# Fitting a nanobody to an anti-sigma factor antagonist

The site on this anti-sigma factor antagonist from Bacillota mixes acidic and hydrophobic chemistry. Across its helices and loops, aspartates and glutamates lie beside phenylalanines, leucines and isoleucines. A binder has to cover the nonpolar surface without leaving the neighbouring carboxylates cut off from water and short of partners.

Target sequence: MEIRVRQQKGMAILEVEGELDFSNVDQLQQEIQRRPEGVVEIDLQGLRFIDSSGAGMLLNQARHFFSKGRTLKIVNIPDLIREDLEVIGFFQVMEALKANPNA

Starting nanobody (VHH): EVQLLESGGGEVQPGGSLRLSCAASGFTLRDYYTSWYRQAPGKQREWVSVIARRGRTRYAESVKGRFTISRDNAKNTLYLQMSSLRAEDTAVYYCTSKRSFLFGPLPIAAYWGQGTLVTVKP

Modelled complex:
Amino acid sequence: MEIRVRQQKGMAILEVEGELDFSNVDQLQQEIQRRPEGVVEIDLQGLRFIDSSGAGMLLNQARHFFSKGRTLKIVNIPDLIREDLEVIGFFQVMEALKANPNA
Amino acid sequence: EVQLLESGGGEVQPGGSLRLSCAASGFTLRDYYTSWYRQAPGKQREWVSVIARRGRTRYAESVKGRFTISRDNAKNTLYLQMSSLRAEDTAVYYCTSKRSFLFGPLPIAAYWGQGTLVTVKP
Repeated sequence: MEIRVRQQKGMAILEVEGELDFSNVDQLQQEIQRRPEGVVEIDLQGLRFIDSSGAGMLLNQARHFFSKGRTLKIVNIPDLIREDLEVIGFFQVMEALKANPNA
Repeated sequence: EVQLLESGGGEVQPGGSLRLSCAASGFTLRDYYTSWYRQAPGKQREWVSVIARRGRTRYAESVKGRFTISRDNAKNTLYLQMSSLRAEDTAVYYCTSKRSFLFGPLPIAAYWGQGTLVTVKP
């Protein structure tokens, strides 16, 4: 897994390429936690695989961001990844976190 | 016993075609993300293509339009149809399978084949 960081106008974009799984999830988590910006985007256009560790980490980080008035956005999800995220209810949980970050 | 076995490699002229096969045993390919990787001499292993559980596909830019990944669930076999082959396609080609979510009797570790050599002659 490779991560590239771009910054623009108080926002960071983390471009993720490859596979996000149990073996490397901490690498992306640490990169997200290094960001001071109010808005951080995780660009998944280059992602070819995700497991429950990756998905769970993204949800946990999003919850943390929303609870502090920050925003974590997940963008450019490839169709092959989106289908699996739908099966596990990822988008429903994400919307619930936006609406009730303290829940 | 889990096994992935590649075949179909060989020597080919530039512009030629080959079809690689990867036969799986001990698990059902349909339930996995299945990929082709390649490694040229002295280079890092690179991703070539993936087919997801529901059949959606993606390709590395260097092979898009020339290579086609497919899966025959009845034969439990992954394919890579290669056309318009170039010298830079010379590599050992590997198939791999990886489960997306932690469910089932098998370990979540990736399964790899032993590889099959493709040589594109000058």

Residues are numbered sequentially along each chain, not by an antibody scheme. Every structure and binding outcome here is a computed prediction, not a measurement.

In the starting design, the first baseline, CDR1 and CDR2 face the helix carrying target Leu80, Glu83 and Asp84. CDR3 spans from target Glu19 and Phe49 to Ile88. From the binder's framework, Tyr37 hydrogen-bonds to target Glu19 and Trp47 lies against target Arg48.

## Round 1: R53K

R53K, in CDR2, is predicted to bind far worse. Binder Arg53 forms a salt bridge with target Asp84, and with lysine there the nanobody cannot be placed reliably. Since the charge is retained, the reach or hydrogen-bonding geometry of the guanidinium group probably matters.

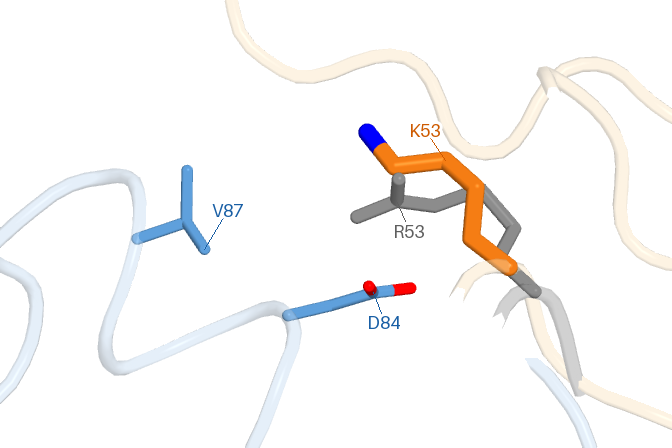
R53K, with the old side chain in gray, the new one in orange, and target Asp84 and Val87 in blue. Dashes in these pictures mark polar contacts in a single prediction; the text counts only contacts that most of the models share.

## Round 2: Y33R

The CDR1 mutation Y33R brings a large predicted loss. Binder Tyr33 rests against target Phe49, Leu80 and Asp84, hydrogen-bonding to Asp84 and the Leu80 backbone. The mutant yields no dependable complex. Arginine could pair with the acid, but it is probably a poor substitute for a rigid ring among hydrophobic neighbours.

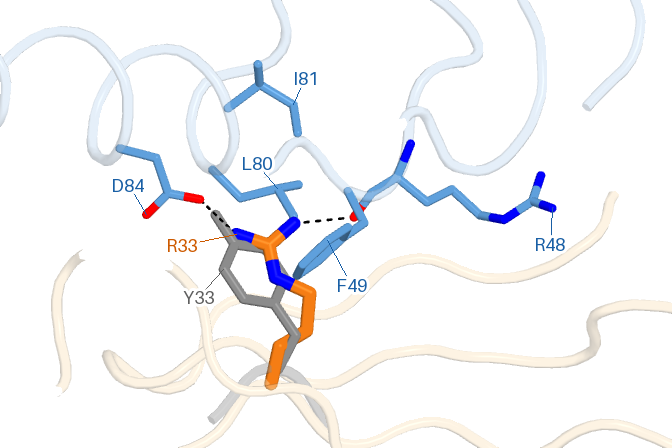
Y33R beside target Phe49, Leu80 and Asp84.

## Round 3: K98Q and S100I

Together, the CDR3 mutations K98Q and S100I are strongly disfavored by the calculation. Binder Lys98 lies along target Phe49 and pairs with Glu19 and Asp21, whereas binder Ser100 only grazes the surface. Losing the charge is a plausible cost, but the variant's placement is uncertain and the effects cannot be separated.

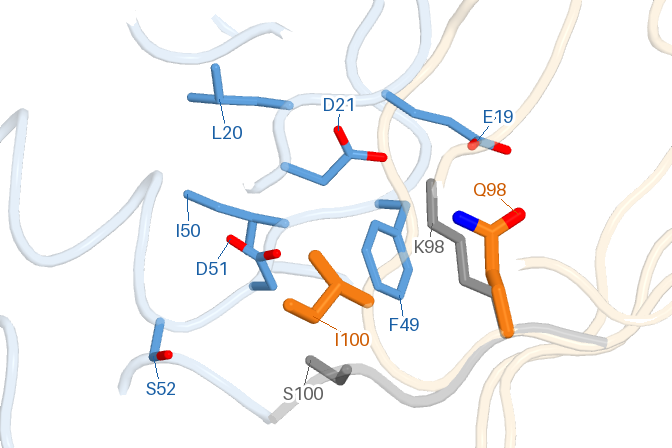
K98Q and S100I, laid onto the earlier design's pose, with target Glu19, Asp21, Phe49 and Asp51.

## Round 4: A52S and S100P

With A52S in CDR2 and S100P in CDR3, the modelled interaction gets stronger, and both enter the baseline. Binder residue 52 touches target Leu80 before and after. The visible change is at binder Pro100, which settles against target Phe49 and makes a main-chain hydrogen bond with the backbone of the target's Ser52. Proline may steady the loop in a useful shape, though either mutation could supply the gain.

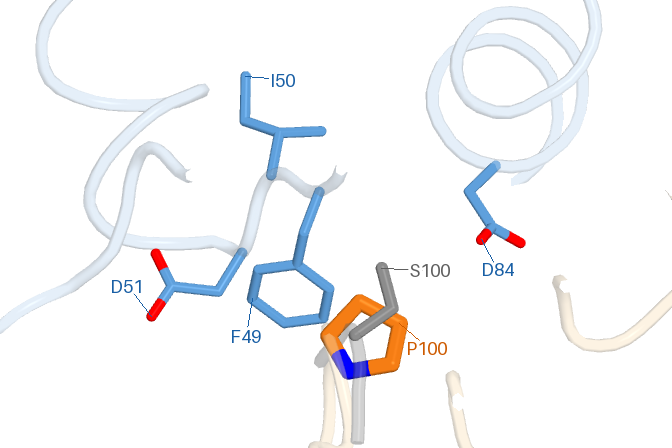
S100P with target Phe49, Ile50, Asp51 and Asp84.

## Round 5: A109G

A109G, in CDR3, leaves predicted binding essentially unchanged, so the baseline keeps alanine. Neither residue makes a lasting contact with the target, which suggests that the methyl group does little for the interface.

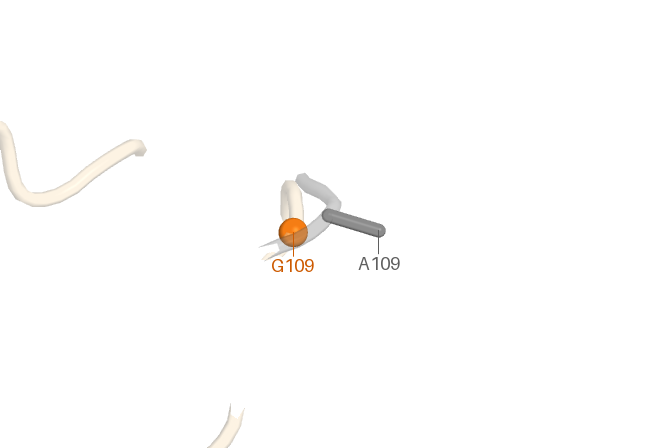
A109G, with no target residue near enough to draw.

## Round 6: F101L

The CDR3 mutation F101L is expected to reduce affinity sharply. Binder Phe101 lies against target Asp84 and Ile88, and the leucine variant finds no well-defined binding mode. Hydrophobicity alone seems insufficient, perhaps because a branched side chain cannot reproduce the ring's broad, flat surface.

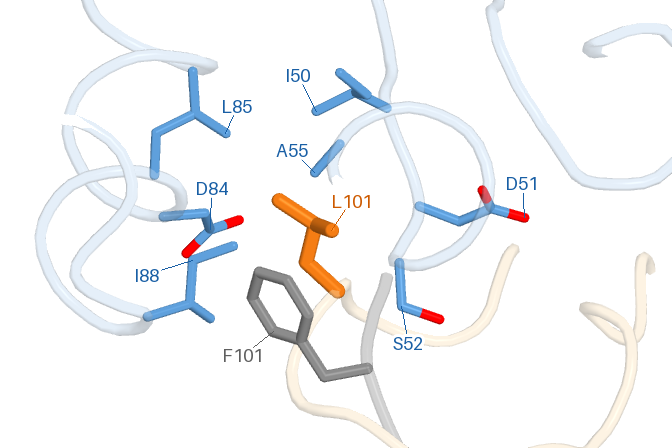
F101L among target Asp51, Ser52, Asp84 and Ile88.

## Round 7: V50W and F101S

Combining V50W in CDR2 with F101S in CDR3 makes the modelled interaction much weaker. Binder Val50 only brushes target Arg48 and Leu80, but that need not mean there is room for tryptophan. Serine also removes the binder ring that covers target Ile88. No trustworthy arrangement emerges, and round 6 suggests that losing the ring could be enough.

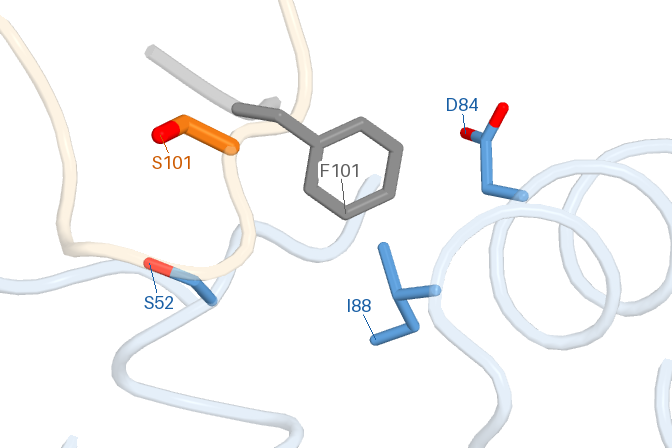
F101S near target Ser52, Asp84 and Ile88.

## Round 8: P100Q and F103H

The CDR3 pair P100Q and F103H is predicted to bind much worse. In the baseline, binder Pro100 meets target Phe49 and the backbone of target Ser52, and binder Phe103 leans on that same serine. The variant's position is unresolved, so a looser loop and reduced nonpolar contact both remain possible explanations.

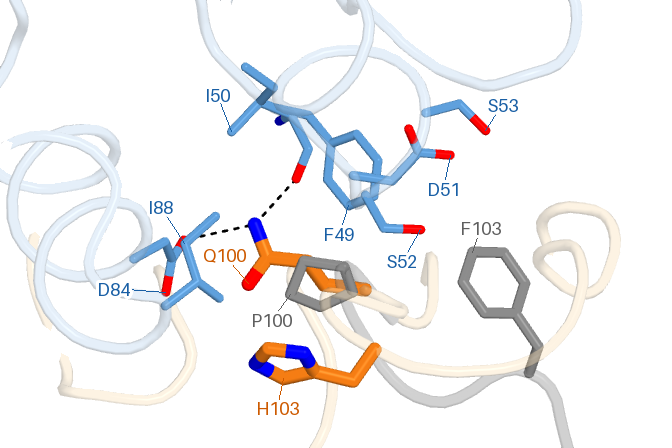
P100Q and F103H with target Phe49, Asp51 and Ser52.

## Round 9: K98N and I108N

K98N with I108N, both in CDR3, gives a predicted loss. Binder Asn98 still touches target Phe49 but lacks the salt bridges to Glu19 and Asp21. Binder residue 108 trades its contact with target Phe22 for a hydrogen bond to Asp51. That bond apparently does not repay the combined loss of charge pairing and hydrophobic contact.

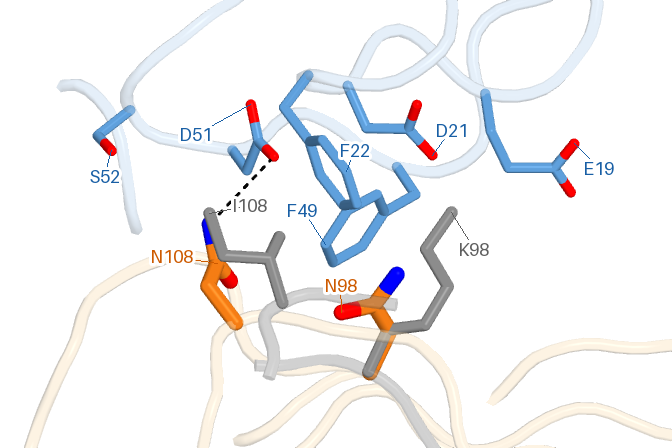
K98N and I108N with target Glu19, Asp21, Phe22, Phe49 and Asp51.

## Round 10: R56H and F101W

The calculation disfavors R56H in CDR2 combined with F101W in CDR3. Binder His56 stays against target Asp79 and Leu80 but loses the salt bridge to Glu83. Binder Trp101 gives up contact with target Asp84 and Ile88, while a backbone hydrogen bond links it to target Ser52.

Nearby, binder Arg54 now pairs with target Glu83, and binder Leu102 and Phe103 reach target Ile88 and Val87, respectively. The interface seems to rearrange without fully compensating.

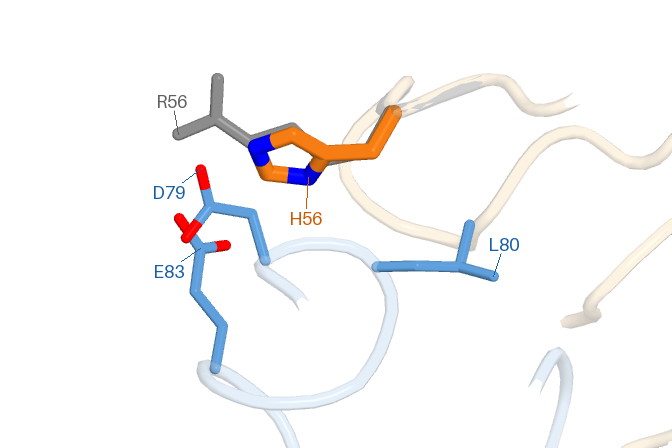
R56H beside target Asp79, Leu80 and Glu83.

## Round 11: R54Y

R54Y, in CDR2, is expected to enhance affinity and joins the baseline. Both side chains lie against target Glu83, so the contacts do not explain the gain. Arginine makes no salt bridge here in the preceding baseline, and a less flexible ring may simply cover the helix at lower cost.

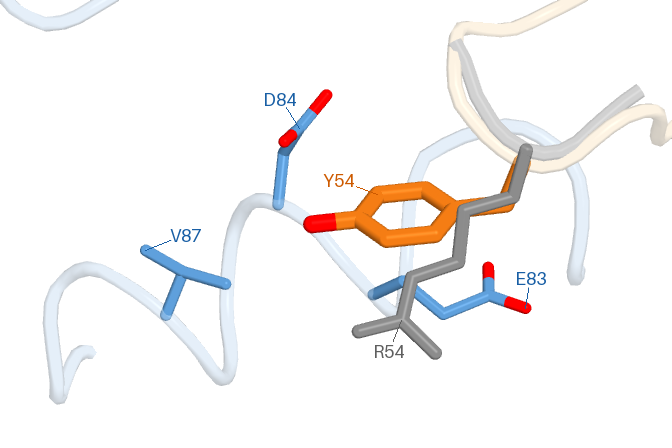
R54Y with target Glu83, Asp84 and Val87.

## Round 12: R53Y

Next door, R53Y produces a large predicted loss. Tyrosine cannot replace the binder's salt bridge to target Asp84, and no credible complex forms in the model. Taken with the lysine result, this points to a specific preference for arginine.

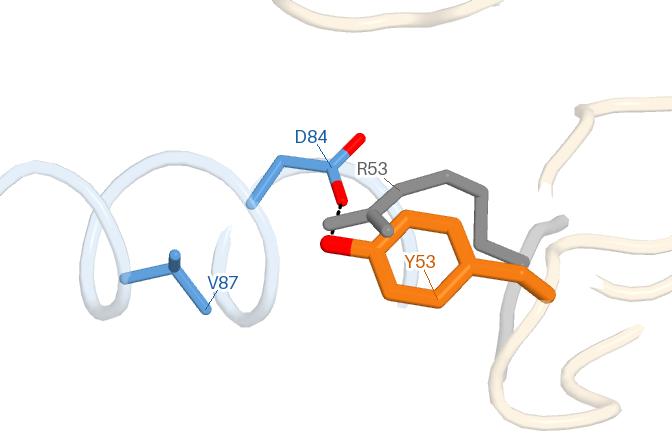
R53Y with target Asp84 and Val87.

## Round 13: P100I and A109G

P100I and A109G, in CDR3, are favored by the calculation, and both are carried forward. Binder Ile100 keeps the contact with target Phe49 and the backbone bond to target Ser52, and extends to Asp84 and Ile88. Binder Phe101 gains target Val87, and binder Leu102 gains target Phe22 and Asp51.

Binder Gly109 only skims target Phe22 and is neutral alone in round 5, making isoleucine the likelier contributor. That also casts suspicion on K98Q in round 3, although the background differs.

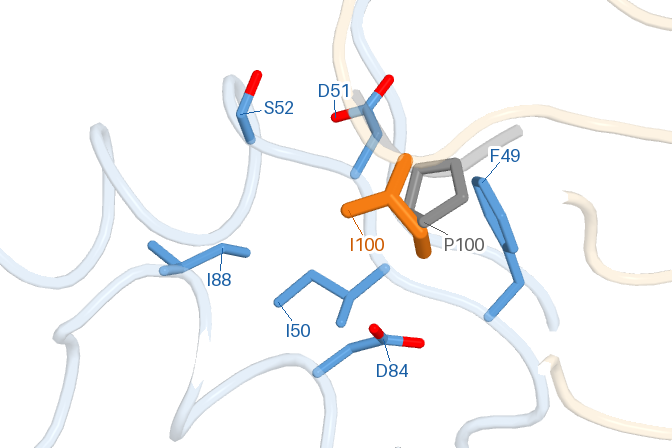
P100I among target Phe49, Ser52, Asp84 and Ile88.

## Round 14: S52F

The modelled interaction becomes far weaker with S52F in CDR2. Binder Ser52 sits against target Leu80, and the phenylalanine variant has no reliable placement. A leucine neighbour might seem to invite a larger hydrophobic group, but the space is probably too tight for a ring.

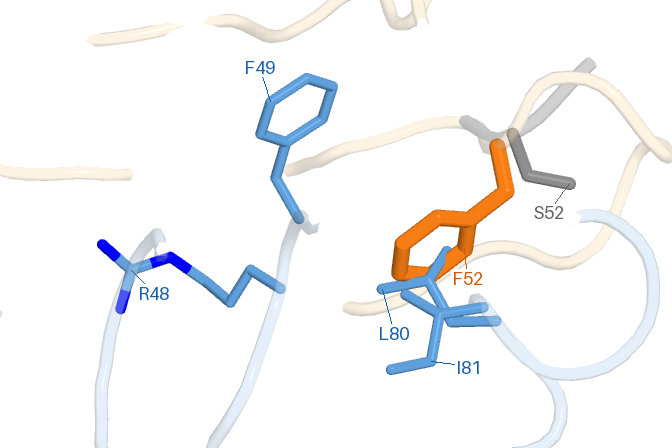
S52F, laid onto the earlier design's pose, with target Arg48, Phe49, Leu80 and Ile81.

## Round 15: R56N

R56N, in CDR2, is predicted to bind worse. Binder Arg56 runs along target Asp79, Leu80 and Glu83, forming a salt bridge with the glutamate. Asparagine keeps the Leu80 contact and hydrogen-bonds to the Asp79 backbone, but no longer engages Glu83. A long, positive side chain appears better suited to this acidic stretch.

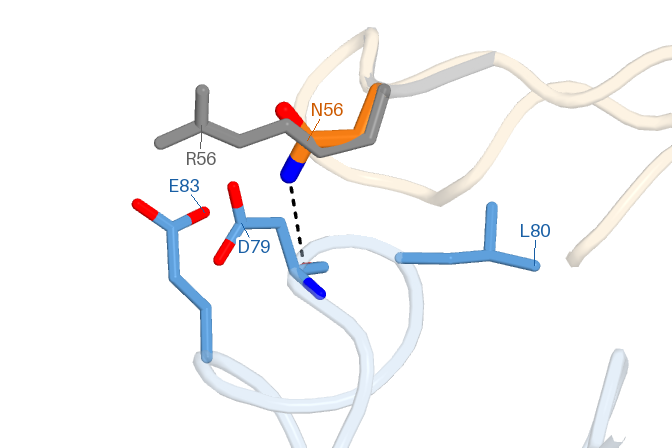
R56N beside target Asp79, Leu80 and Glu83.

## Round 16: L102Y

The CDR3 mutation L102Y yields a predicted gain and becomes part of the baseline. Tyrosine preserves leucine's contacts with target Phe22 and Asp51 and adds a hydrogen bond to Asp51. A ring with a polar tip plausibly suits this pairing of an aromatic and an acid. Elsewhere, binder Ile100 picks up target Asp51 and binder Phe101 picks up target Ser52, while binder Arg56 loses touch with target Asp79.

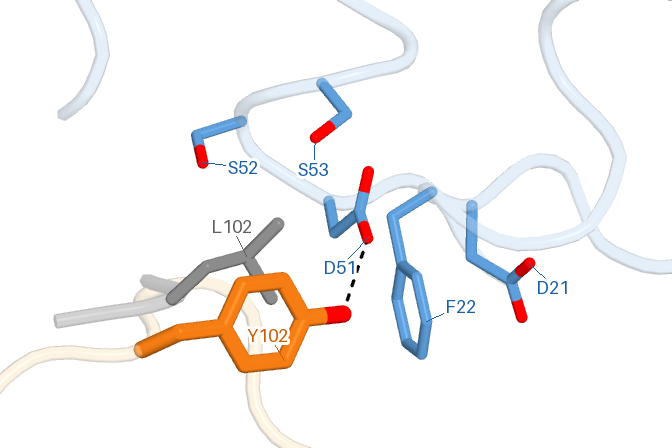
L102Y with target Asp21, Phe22 and Asp51.

## Round 17: S52R and R58S

S52R with R58S, both in CDR2, is expected to reduce affinity greatly. Binder Arg52 looks productive, pairing with target Glu83 and Asp84, touching Leu80 and bonding to its backbone. Binder Ile100 also reaches target Val87.

However, binder Arg58 normally hydrogen-bonds to the backbones of target Gln45 and Leu47 and covers Gly46 and Leu80, whereas serine hardly reaches Leu80. Binder Tyr33 and Val50 lose their hold on that leucine too. The new salt bridges seem not to offset this disruption, though neither mutation is tested alone.

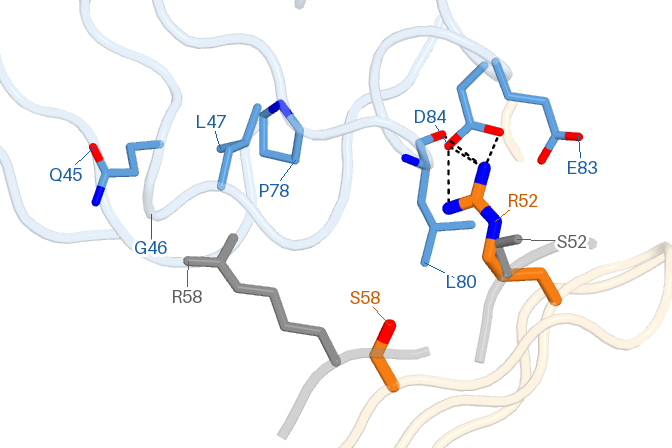
S52R and R58S with target Gln45, Leu47, Leu80, Glu83 and Asp84.

## Round 18: R53V and R56W

The CDR2 pair R53V and R56W is heavily disfavored by the calculation. Binder Val53 makes no persistent contact, so the salt bridge to target Asp84 disappears. Binder Trp56 spreads over target Asp79, Leu80 and Glu83 but cannot form arginine's ion pair, and binder Tyr54 gains target Val87. Extra packing appears to be a poor exchange for charge pairing along this helix.

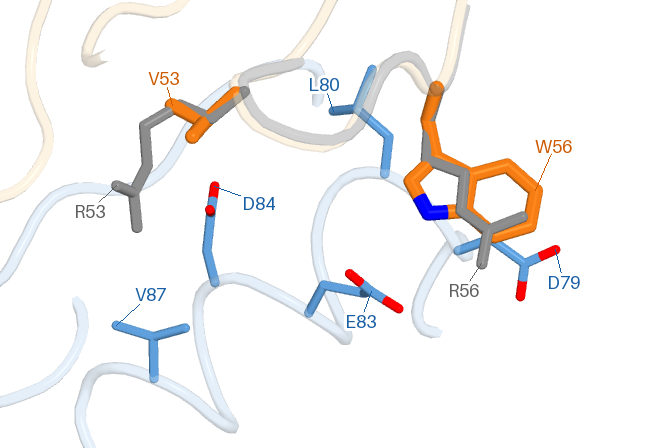
R53V and R56W with target Asp79, Leu80, Glu83 and Asp84.

## Round 19: S52A and Y102F

With S52A in CDR2 and Y102F in CDR3, the modelled interaction gets weaker. Binder Phe102 still meets target Phe22 and Asp51, but the hydrogen bond to Asp51 is gone. Binder Ala52 sits more firmly on target Leu80 than serine does, while binder Tyr33 stops packing there. Binder Tyr54 and Arg56 gain target Asp84 and Asp79, respectively. The missing tyrosine hydroxyl is an attractive explanation, but the shift around Leu80 may also contribute.

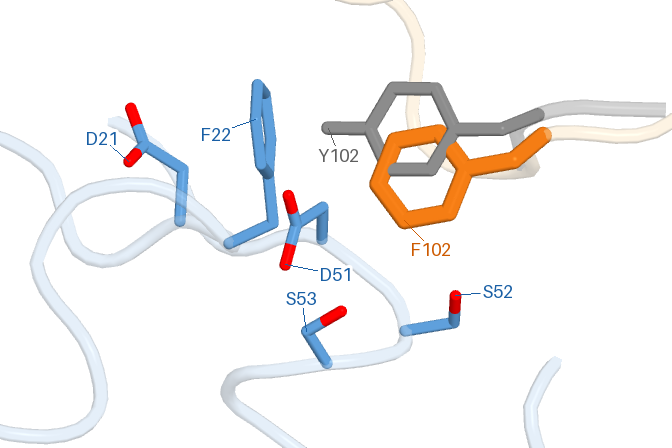
Y102F with target Asp21, Phe22 and Asp51.

## The best design and what the target wants

The best design is the baseline set in round 16, which is predicted to bind far better than the start and has a confidently modelled interface. Relative to the start, it carries A52S, R54Y, S100I, L102Y and A109G.

Final sequence: EVQLLESGGGEVQPGGSLRLSCAASGFTLRDYYTSWYRQAPGKQREWVSVISRYGRTRYAESVKGRFTISRDNAKNTLYLQMSSLRAEDTAVYYCTSKRIFYFGPLPIGAYWGQGTLVTVKP

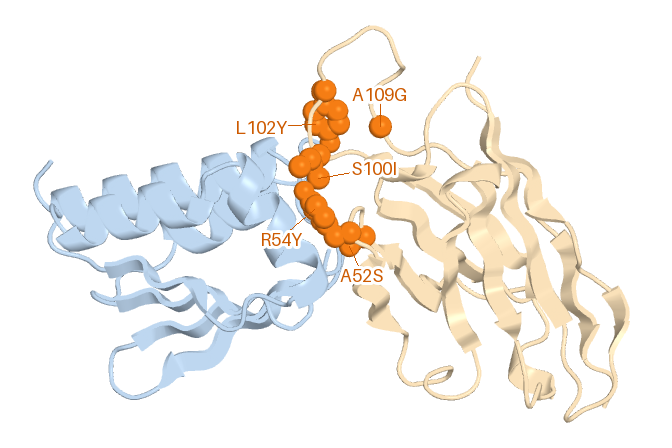
The whole final complex, with the target in pale blue, the binder in pale orange and the side chains that differ from the start as orange spheres.

The predictions favor precisely placed positive charges: binder Arg53 at target Asp84, binder Arg56 at target Glu83, and probably binder Lys98 at target Glu19 and Asp21. Binder Arg58 ties down the target backbone at Gln45 and Leu47, although it, like Lys98, is only changed in combination. Charge is not favored everywhere, since tyrosine outranks arginine at binder positions 33 and 54.

For the nonpolar surface, the calculations favor binder Tyr33 against target Phe49 and Leu80, binder Ile100 between target Phe49 and Ile88, and binder Phe101 over target Val87 and Ile88. Binder Tyr102 and Ile108 cover target Phe22, with the tyrosine also bonding to target Asp51. The framework contacts from binder Tyr37 and Trp47 persist but go untested.

Binder position 52 does best when small, with serine in the top design. The predictions argue against bulk there, against replacing Arg53 even with lysine, against shrinking Phe101, and against giving up established salt bridges for extra packing or a new hydrogen bond.